Mutations in a minibinder against ribosomal processing cysteine protease Prp

Target, Prp from Eubacteriales: MIEVVLYQNKDNELYGFWTKGHAEYEDYGKDIVCAAVSALSINTVNSIESFTQAKCKTECNDGDLKFCLLTKDSKEAQLLLKSFALGVSQIEEDYGSKYIKISYKNKGR

Starting binder, 88 residues: SSRYRRLLKVIIRVAAANLIALAQKLGDDEAEKFFSELQKNPGTLSKKKVKKLLKKLSKKANKKQKQRIKLSKLLFKDIFSAAEKAQQ

Folding the sequences together gives this model.
Amino acid sequence: MIEVVLYQNKDNELYGFWTKGHAEYEDYGKDIVCAAVSALSINTVNSIESFTQAKCKTECNDGDLKFCLLTKDSKEAQLLLKSFALGVSQIEEDYGSKYIKISYKNKGR
Amino acid sequence: SSRYRRLLKVIIRVAAANLIALAQKLGDDEAEKFFSELQKNPGTLSKKKVKKLLKKLSKKANKKQKQRIKLSKLLFKDIFSAAEKAQQ
């Protein structure tokens, strides 16, 4: 199962995400759902870096990917994160909670 | 199933597309040519070639570019696992 945490500021605008990859003694995280979430994550990070002026921080360790905007009011970067959130929500809808779990956390930014 | 294979092809194309500009910036014509072809034809996926080319790109990359390559390595690891399952 892949967990996707979406971080929201006080206005409920997305500013980051954390995908927890598969911890693996059994290969569960090597299915198509993991590949799809990884593709959306990487495309989103690369799109923000390529198409916006937003500063950001990306951390990637042991199958985990954590991304956070450092620039606060980038409408373009926020739209791209909203697109990411839509994409992972559709994957959850198609495959169910045994493969993917999405949660939102409000950090008061 | 055919739905599974179609989705896998799309994911492979996205992974390849995200490396073409980086390979160009790093002056690696072999990598650029391979990932451009992989984007057009996902059937040219090769675990050995991808691993070799990403290692070579990483040696040329600055710190920020190395992070992008690390993300691509994670994505391709998932792609290879999905591709093995598709052969069943």
């Amino acid at each position: 199962m892949i967990e996707v945490v979406l971080y929201q500021n006080k206005d409920n605008e997305l500013y980051g995400f954390w995908t927890k990859g598969h911890a693996e003694y059994e290969d569960y995280g090597k299915d198509i759902v993991c590949a799809a979430v990884s593709a959306l994550s990487i495309n989103t990070v690369n799109s923000i870096e390529s198409f916006t002026q937003a500063k950001c921080k990306t951390e990637c360790n042991d199958g985990d990917l954590k991304f956070c905007l450092l620039t606060k009011d980038s409408k373009e970067a926020q739209l791209l994160l909203k697109s990411f959130a839509l994409g992972v929500s559709q994957i959850e809808e198609d495959y169910g909670s045994k493969y993917i779990k999405i949660s939102y956390k409000n950090k008061g930014r | 199933s055919s739905r599974y294979r179609r989705l896998l092809k799309v994911i492979i194309r996205v992974a390849a597309a995200n490396l073409i500009a980086l390979a160009q910036k790093l002056g690696d014509d072999e990598a650029e040519k391979f990932f451009s072809e992989l984007q057009k034809n996902p059937g040219t996926l090769s675990k050995k070639k991808v691993k070799k080319l990403l290692k070579k790109l990483s040696k040329k990359a600055n710190k920020k570019q190395k992070q992008r390559i690390k993300l691509s390595k994670l994505l391709f690891k998932d792609i290879f696992s999905a591709a093995e399952k598709a052969q069943q």

The site ran along the target helix from Asp31 to Asn46, flanked by strand residues Thr58, Cys60 and Leu65 and by Asp94 and Tyr95. Binder helix 1 gathered nonpolar side chains around target Ile32 and hydrogen-bonded through Asn18 to target Asn43 and Asn46. Binder helix 4 laid Leu71, Leu74 and Leu75 across the target's helix and strands, while its Asp78 hydrogen-bonded to target His22 and Ser38.

All structures and outcomes here were computed predictions, not laboratory measurements. Each mutant was made from the best design so far, the incumbent, and compared with it.

1. The L75H mutant was predicted to be a weaker binder than the incumbent and was dropped. Binder Leu75 had rested against target Ser38, Ala39 and Ile42, whereas the mutant could not be placed with confidence. A polar ring probably suited this largely nonpolar patch poorly.

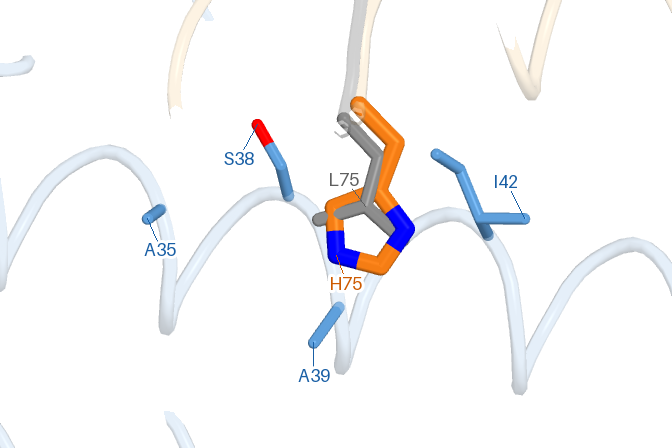
L75H is shown with the old side chain gray, the new one orange, and target Ala35, Ser38, Ala39 and Ile42 blue. In every panel, a dashed line is a polar contact in that particular model; only those that persist from model to model count as bonds in the text.

2. Predicted affinity after K77Y stood below that of the incumbent, which stayed. Binder Lys77 had made no lasting contact with the target, yet the mutant had no reliable pose. The contacts did not explain the loss.

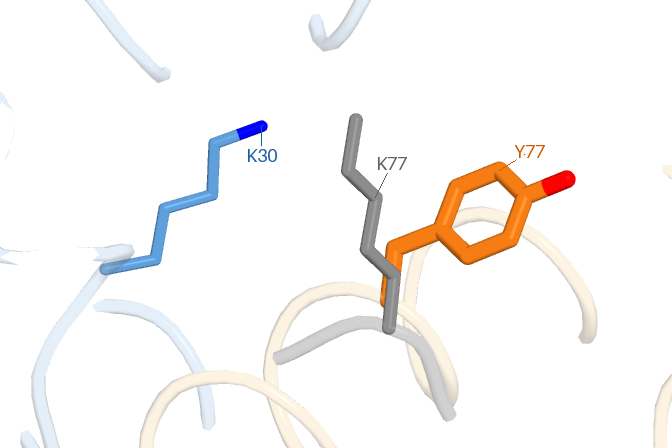
K77Y is shown near target Lys30.

3. The computed change in binding for I11L/L75V was a large decrease, and the pair was dropped. Binder Ile11 had covered target Ile32, Ala35 and Ala36, next to the patch under binder Leu75. The pose became uncertain although both replacements were nonpolar, suggesting that shape mattered at one or both positions.

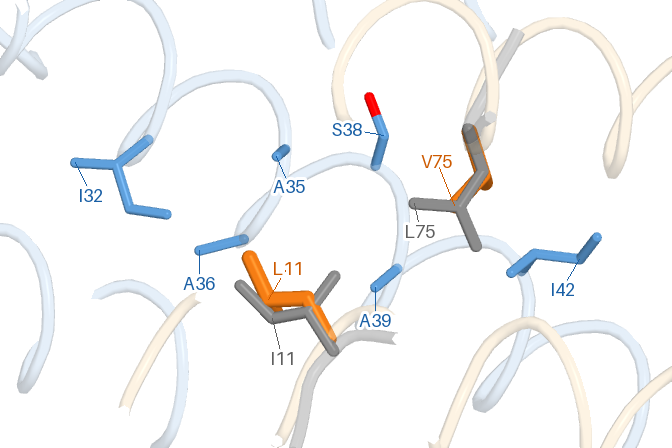
I11L/L75V is shown along the target helix from Ile32 to Ile42.

4. Y4Q/S72T seemed to hurt binding in the prediction and was not kept. Binder Tyr4 had leaned on target Ile32, and binder Ser72 had only grazed target Ile42. No dependable pose emerged. Lost aromatic packing or a β-branched threonine in the helix could have been responsible.

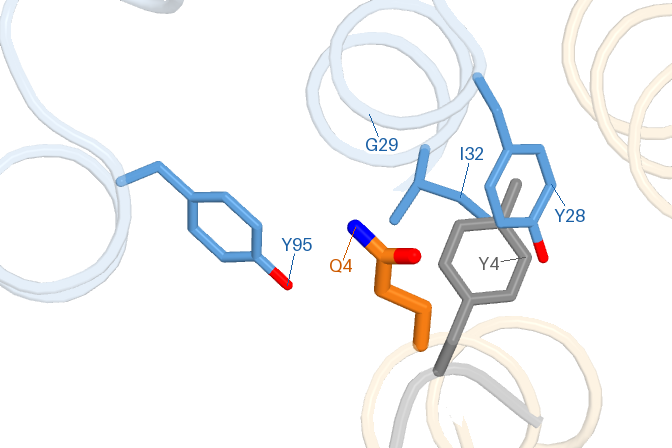
Y4Q is shown with target Tyr28, Gly29, Ile32 and Tyr95.

5. The L74M/S81A mutant was predicted to be a stronger binder and became the incumbent. Binder Leu74 had touched target Cys60, and methionine reached target Leu65 as well. Binder Ala81 settled against target Asp31, which serine had only brushed, and binder Leu7 gained contact with target Tyr95. Methionine's reach and alanine's preference for helices were both plausible contributors.

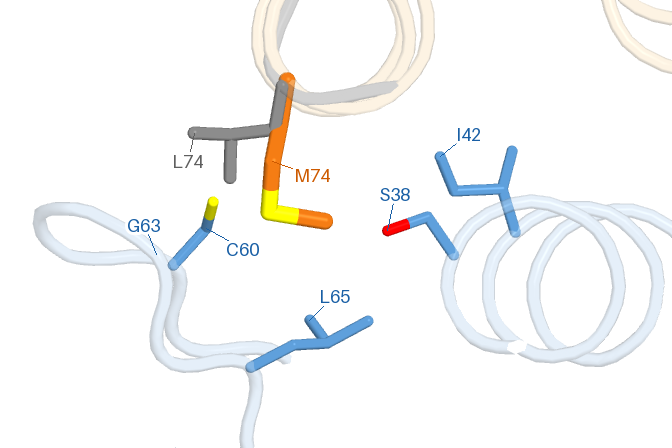
L74M is shown with target Ile42, Cys60 and Leu65.

6. Modelled affinity after R3K stood about level with that of the incumbent, so arginine stayed. Binder Arg3 had formed a salt bridge with target Asp94, while lysine found no steady partner. The bridge may have been dispensable, or offset by new contacts from binder Lys64 to target Glu49 and binder Lys85 to target Tyr25.

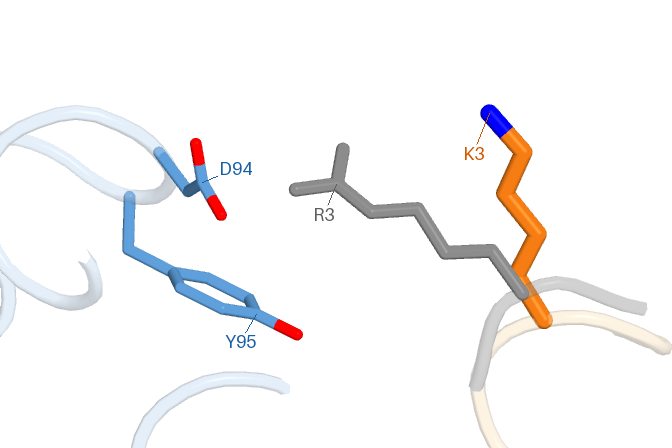
R3K is shown beside target Asp94 and Tyr95.

7. For I79F, the predicted change in binding was a large decrease, and the incumbent stayed. Binder Ile79 had only skimmed target Ala35, but phenylalanine left the binder without a convincing placement. The ring may have crowded the interface or disturbed the binder's own packing.

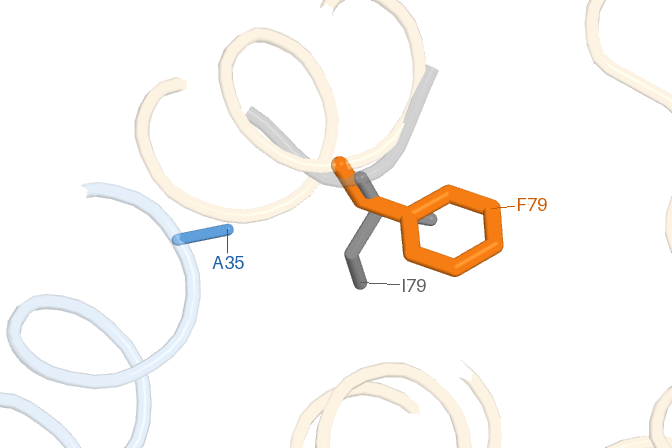
I79F is shown next to target Ala35.

8. R3M/K70L appeared to hurt modelled binding and was dropped. Binder Met3 lacked the salt bridge to target Asp94. Binder Leu70 still touched target Cys60 but lacked lysine's hydrogen bond to its backbone, and binder Asn18 lost its bond to target Asn43. Since R3K had shed the same bridge harmlessly, K70L was the likelier cause, though it was never tested alone.

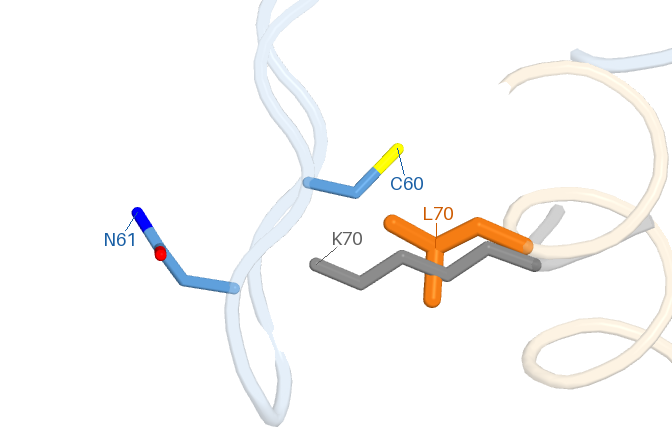
K70L is shown with target Cys60 and Asn61.

9. The Y4D mutant was a stronger binder in the prediction and became the incumbent. Binder residue 4 traded packing on target Ile32 for contact with target Tyr28 and a hydrogen bond to target Tyr95. A carboxylate is a good partner for a tyrosine hydroxyl, which may have outweighed the loss of binder Asn18's bonds to target Asn43 and Asn46.

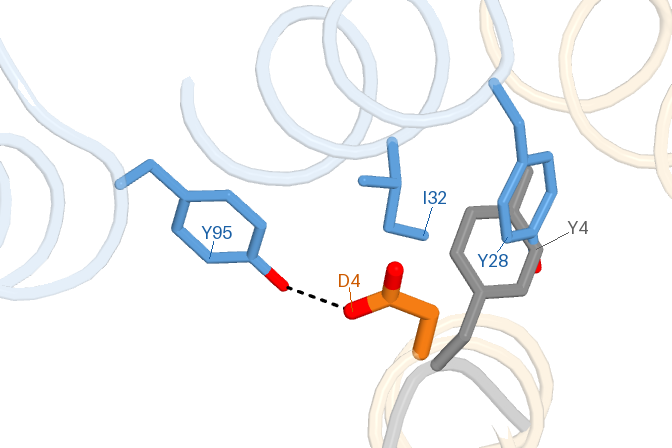
Y4D is shown among target Tyr28, Ile32 and Tyr95.

10. Expected affinity after M74Q stood roughly level with that of the incumbent, so methionine stayed. Binder Met74 had nestled against target Ile42, Cys60 and Leu65. Glutamine instead hydrogen-bonded to the backbone of target Gly63, and binder Asn18 regained its bonds. Polar contacts apparently made up for the lost packing.

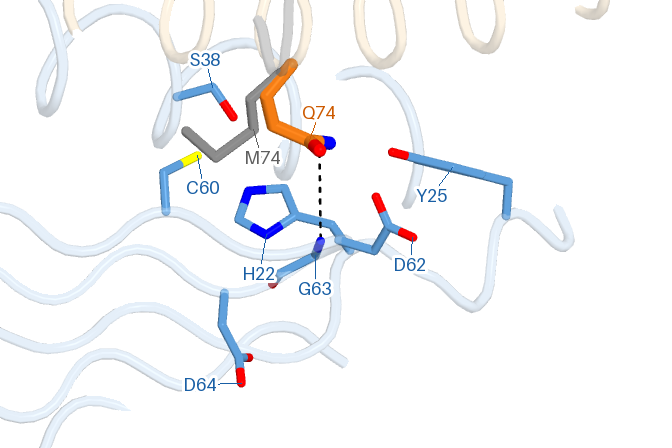
M74Q is shown with target His22, Cys60 and Gly63.

11. The computed change in binding for I79M/A81N was a decrease, and neither mutation was kept. Binder residue 79 still grazed target Ala35, and binder residue 81 still lay against target Tyr25, its partner in the incumbent. These unchanged contacts offered no explanation.

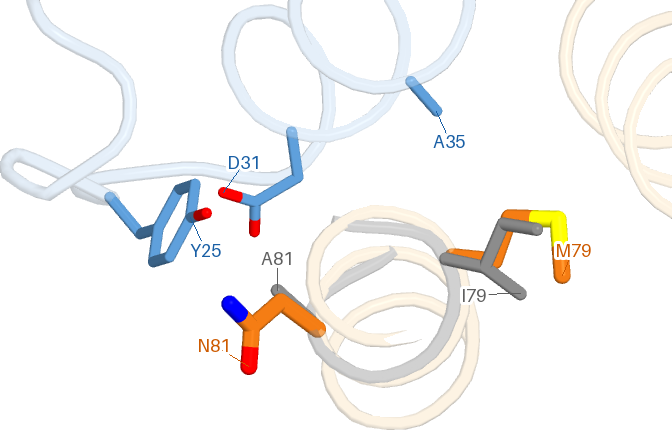
I79M/A81N is shown with target Tyr25, Asp31 and Ala35.

12. R68L/I79E seemed to hurt predicted binding severely and was dropped. Binder Arg68 had lain against target Asn46, and binder Ile79 close to target Ala35. The mutant had no trustworthy pose. Leucine facing a polar patch or a partly buried glutamate could each have been costly.

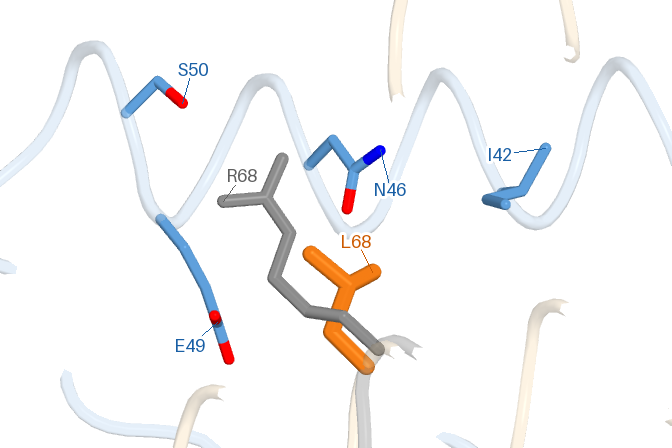
R68L is shown with target Ile42, Asn46, Glu49 and Ser50.

13. The I11W/L75I mutant was predicted to be a far weaker binder than the incumbent, which stayed. Binder Ile11 had sat on target Ala35 and Ala36, and binder Leu75 on target Ser38, Ala39 and Ile42. The mutant's placement was uncertain. Alanines let helices approach closely, probably leaving little room for added bulk or altered branching.

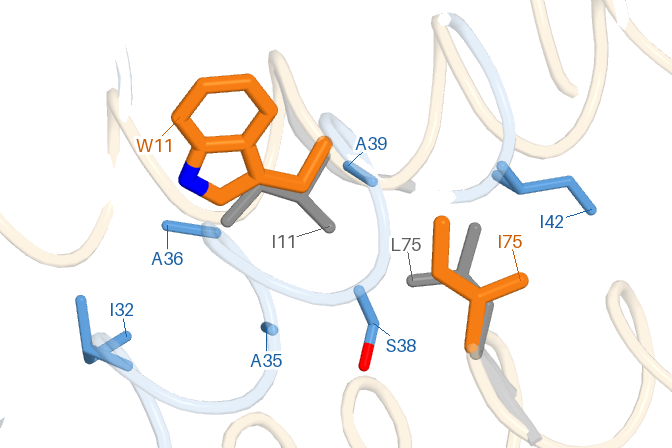
I11W/L75I is shown with target Ala35, Ala36, Ala39 and Ile42.

14. Predicted affinity after K85E stood above that of the incumbent, and the mutation was carried forward. Binder Lys85 had formed a salt bridge with target Asp31 and contacted the target from Tyr25 to Tyr28. Glutamate instead hydrogen-bonded to the backbone of Asp31, bringing like charges together, so the local contacts did not readily explain the gain. Restored bonds from binder Asn18 to target Asn43 and Asn46, and packing of binder Ala82 on target Ile32, suggested better overall seating.

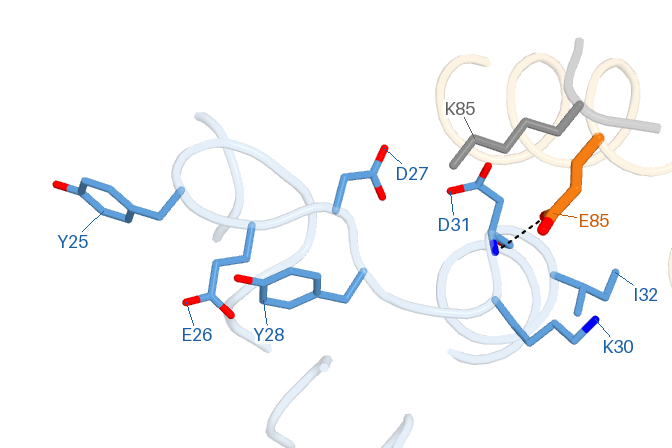
K85E is shown with target Tyr25, Tyr28 and Asp31.

15. The modelled change in binding for S58N/A86L was an increase, and this mutant became the incumbent. Neither binder position, 58 in helix 3 or 86 in helix 4, held a steady target contact before or after. Elsewhere, binder Arg3 gained packing on target Tyr95, and binder Asp4 on target Ile32. The effect was presumably indirect and could not be assigned to either mutation.

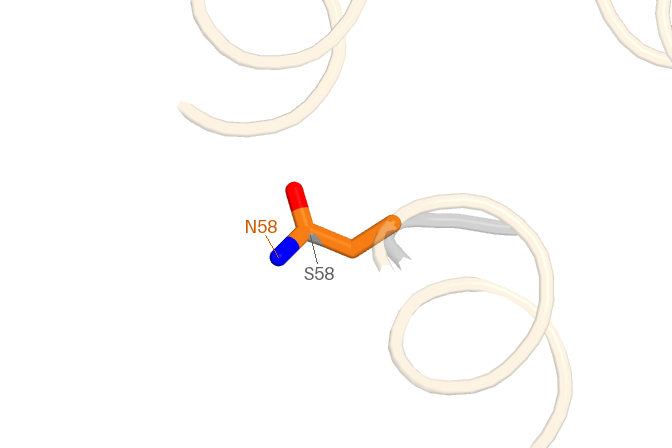
S58N is shown with no target residue close enough to draw.

16. M74N seemed to hurt binding in the prediction and was not kept. Binder Met74 had fitted among target His22, Ile42, Cys60 and Leu65, whereas asparagine scarcely reached target Cys60 and Asn61. Because the longer glutamine had been tolerated, lost reach was a likelier cause than polarity.

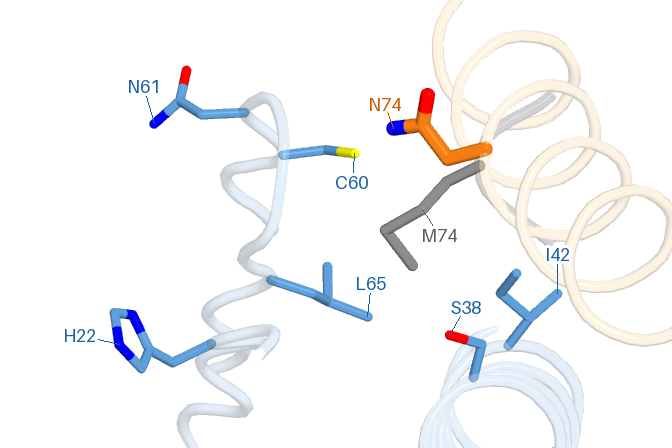
M74N is shown with target His22, Ile42, Cys60, Asn61 and Leu65.

17. The I11W/A82R mutant was predicted to be a far weaker binder and was dropped. Binder Ile11 had covered target Ala35, Ala36 and Ala39, and binder Ala82 had sat against target Asp31 and Ile32. No reliable pose remained, and either large replacement could have forced the helices apart.

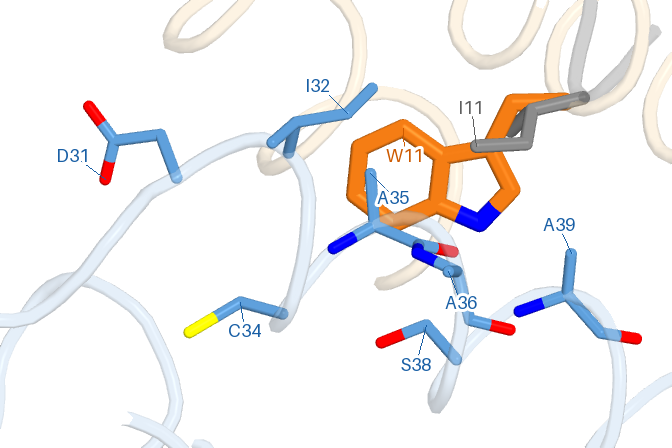
I11W is shown laid onto the earlier design's pose, beside target Ile32, Ala35, Ala36 and Ala39.

The best design was mutant 15, carrying Y4D/S58N/L74M/S81A/K85E/A86L. It had a confidently modelled interface and was predicted to bind far better than the start.

Final sequence: SSRDRRLLKVIIRVAAANLIALAQKLGDDEAEKFFSELQKNPGTLSKKKVKKLLKKLNKKANKKQKQRIKLSKMLFKDIFAAAEELQQ

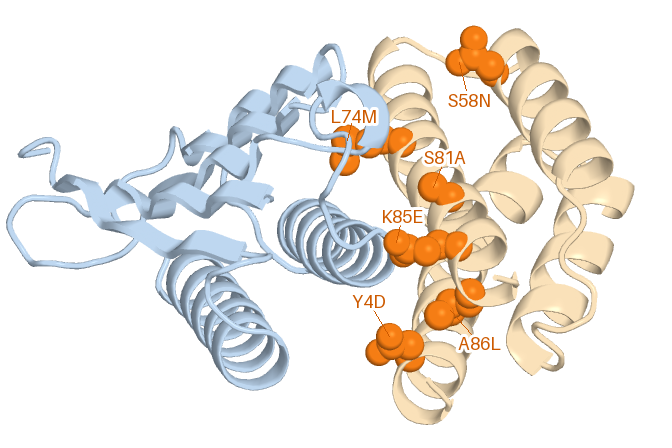
The final complex is shown with the target pale blue, the binder pale orange and side chains that differ from the start as orange spheres.

The predictions favored a binder fitted closely to the target helix from Ile32 to Ile42. Binder Leu7, Leu8, Ile11, Leu71 and Leu75 supplied aliphatic packing, with small Ala81 and Ala82 against target Asp31. Binder position 74 did best with a long, flexible side chain, methionine or glutamine, reaching toward the target's strands.

Around this core, the favored design hydrogen-bonded from binder Asp4 to target Tyr95, binder Asn18 and Arg68 to the patch around target Asn46, binder Lys70 to the backbone of target Cys60, and binder Asp78 to target Ser38. Glutamate was preferred to lysine at binder position 85, and the salt bridges to target Asp31 and Asp94 appeared dispensable.

The predictions disfavored histidine at binder position 75, asparagine at 74, and the aromatic replacements at 77 and 79, where the original residues had little or no target contact. Every mutant that altered binder Ile11, Leu75 or Ile79 fared worse, even with conservative substitutions, although most carried a second mutation and Ile11 was never changed alone.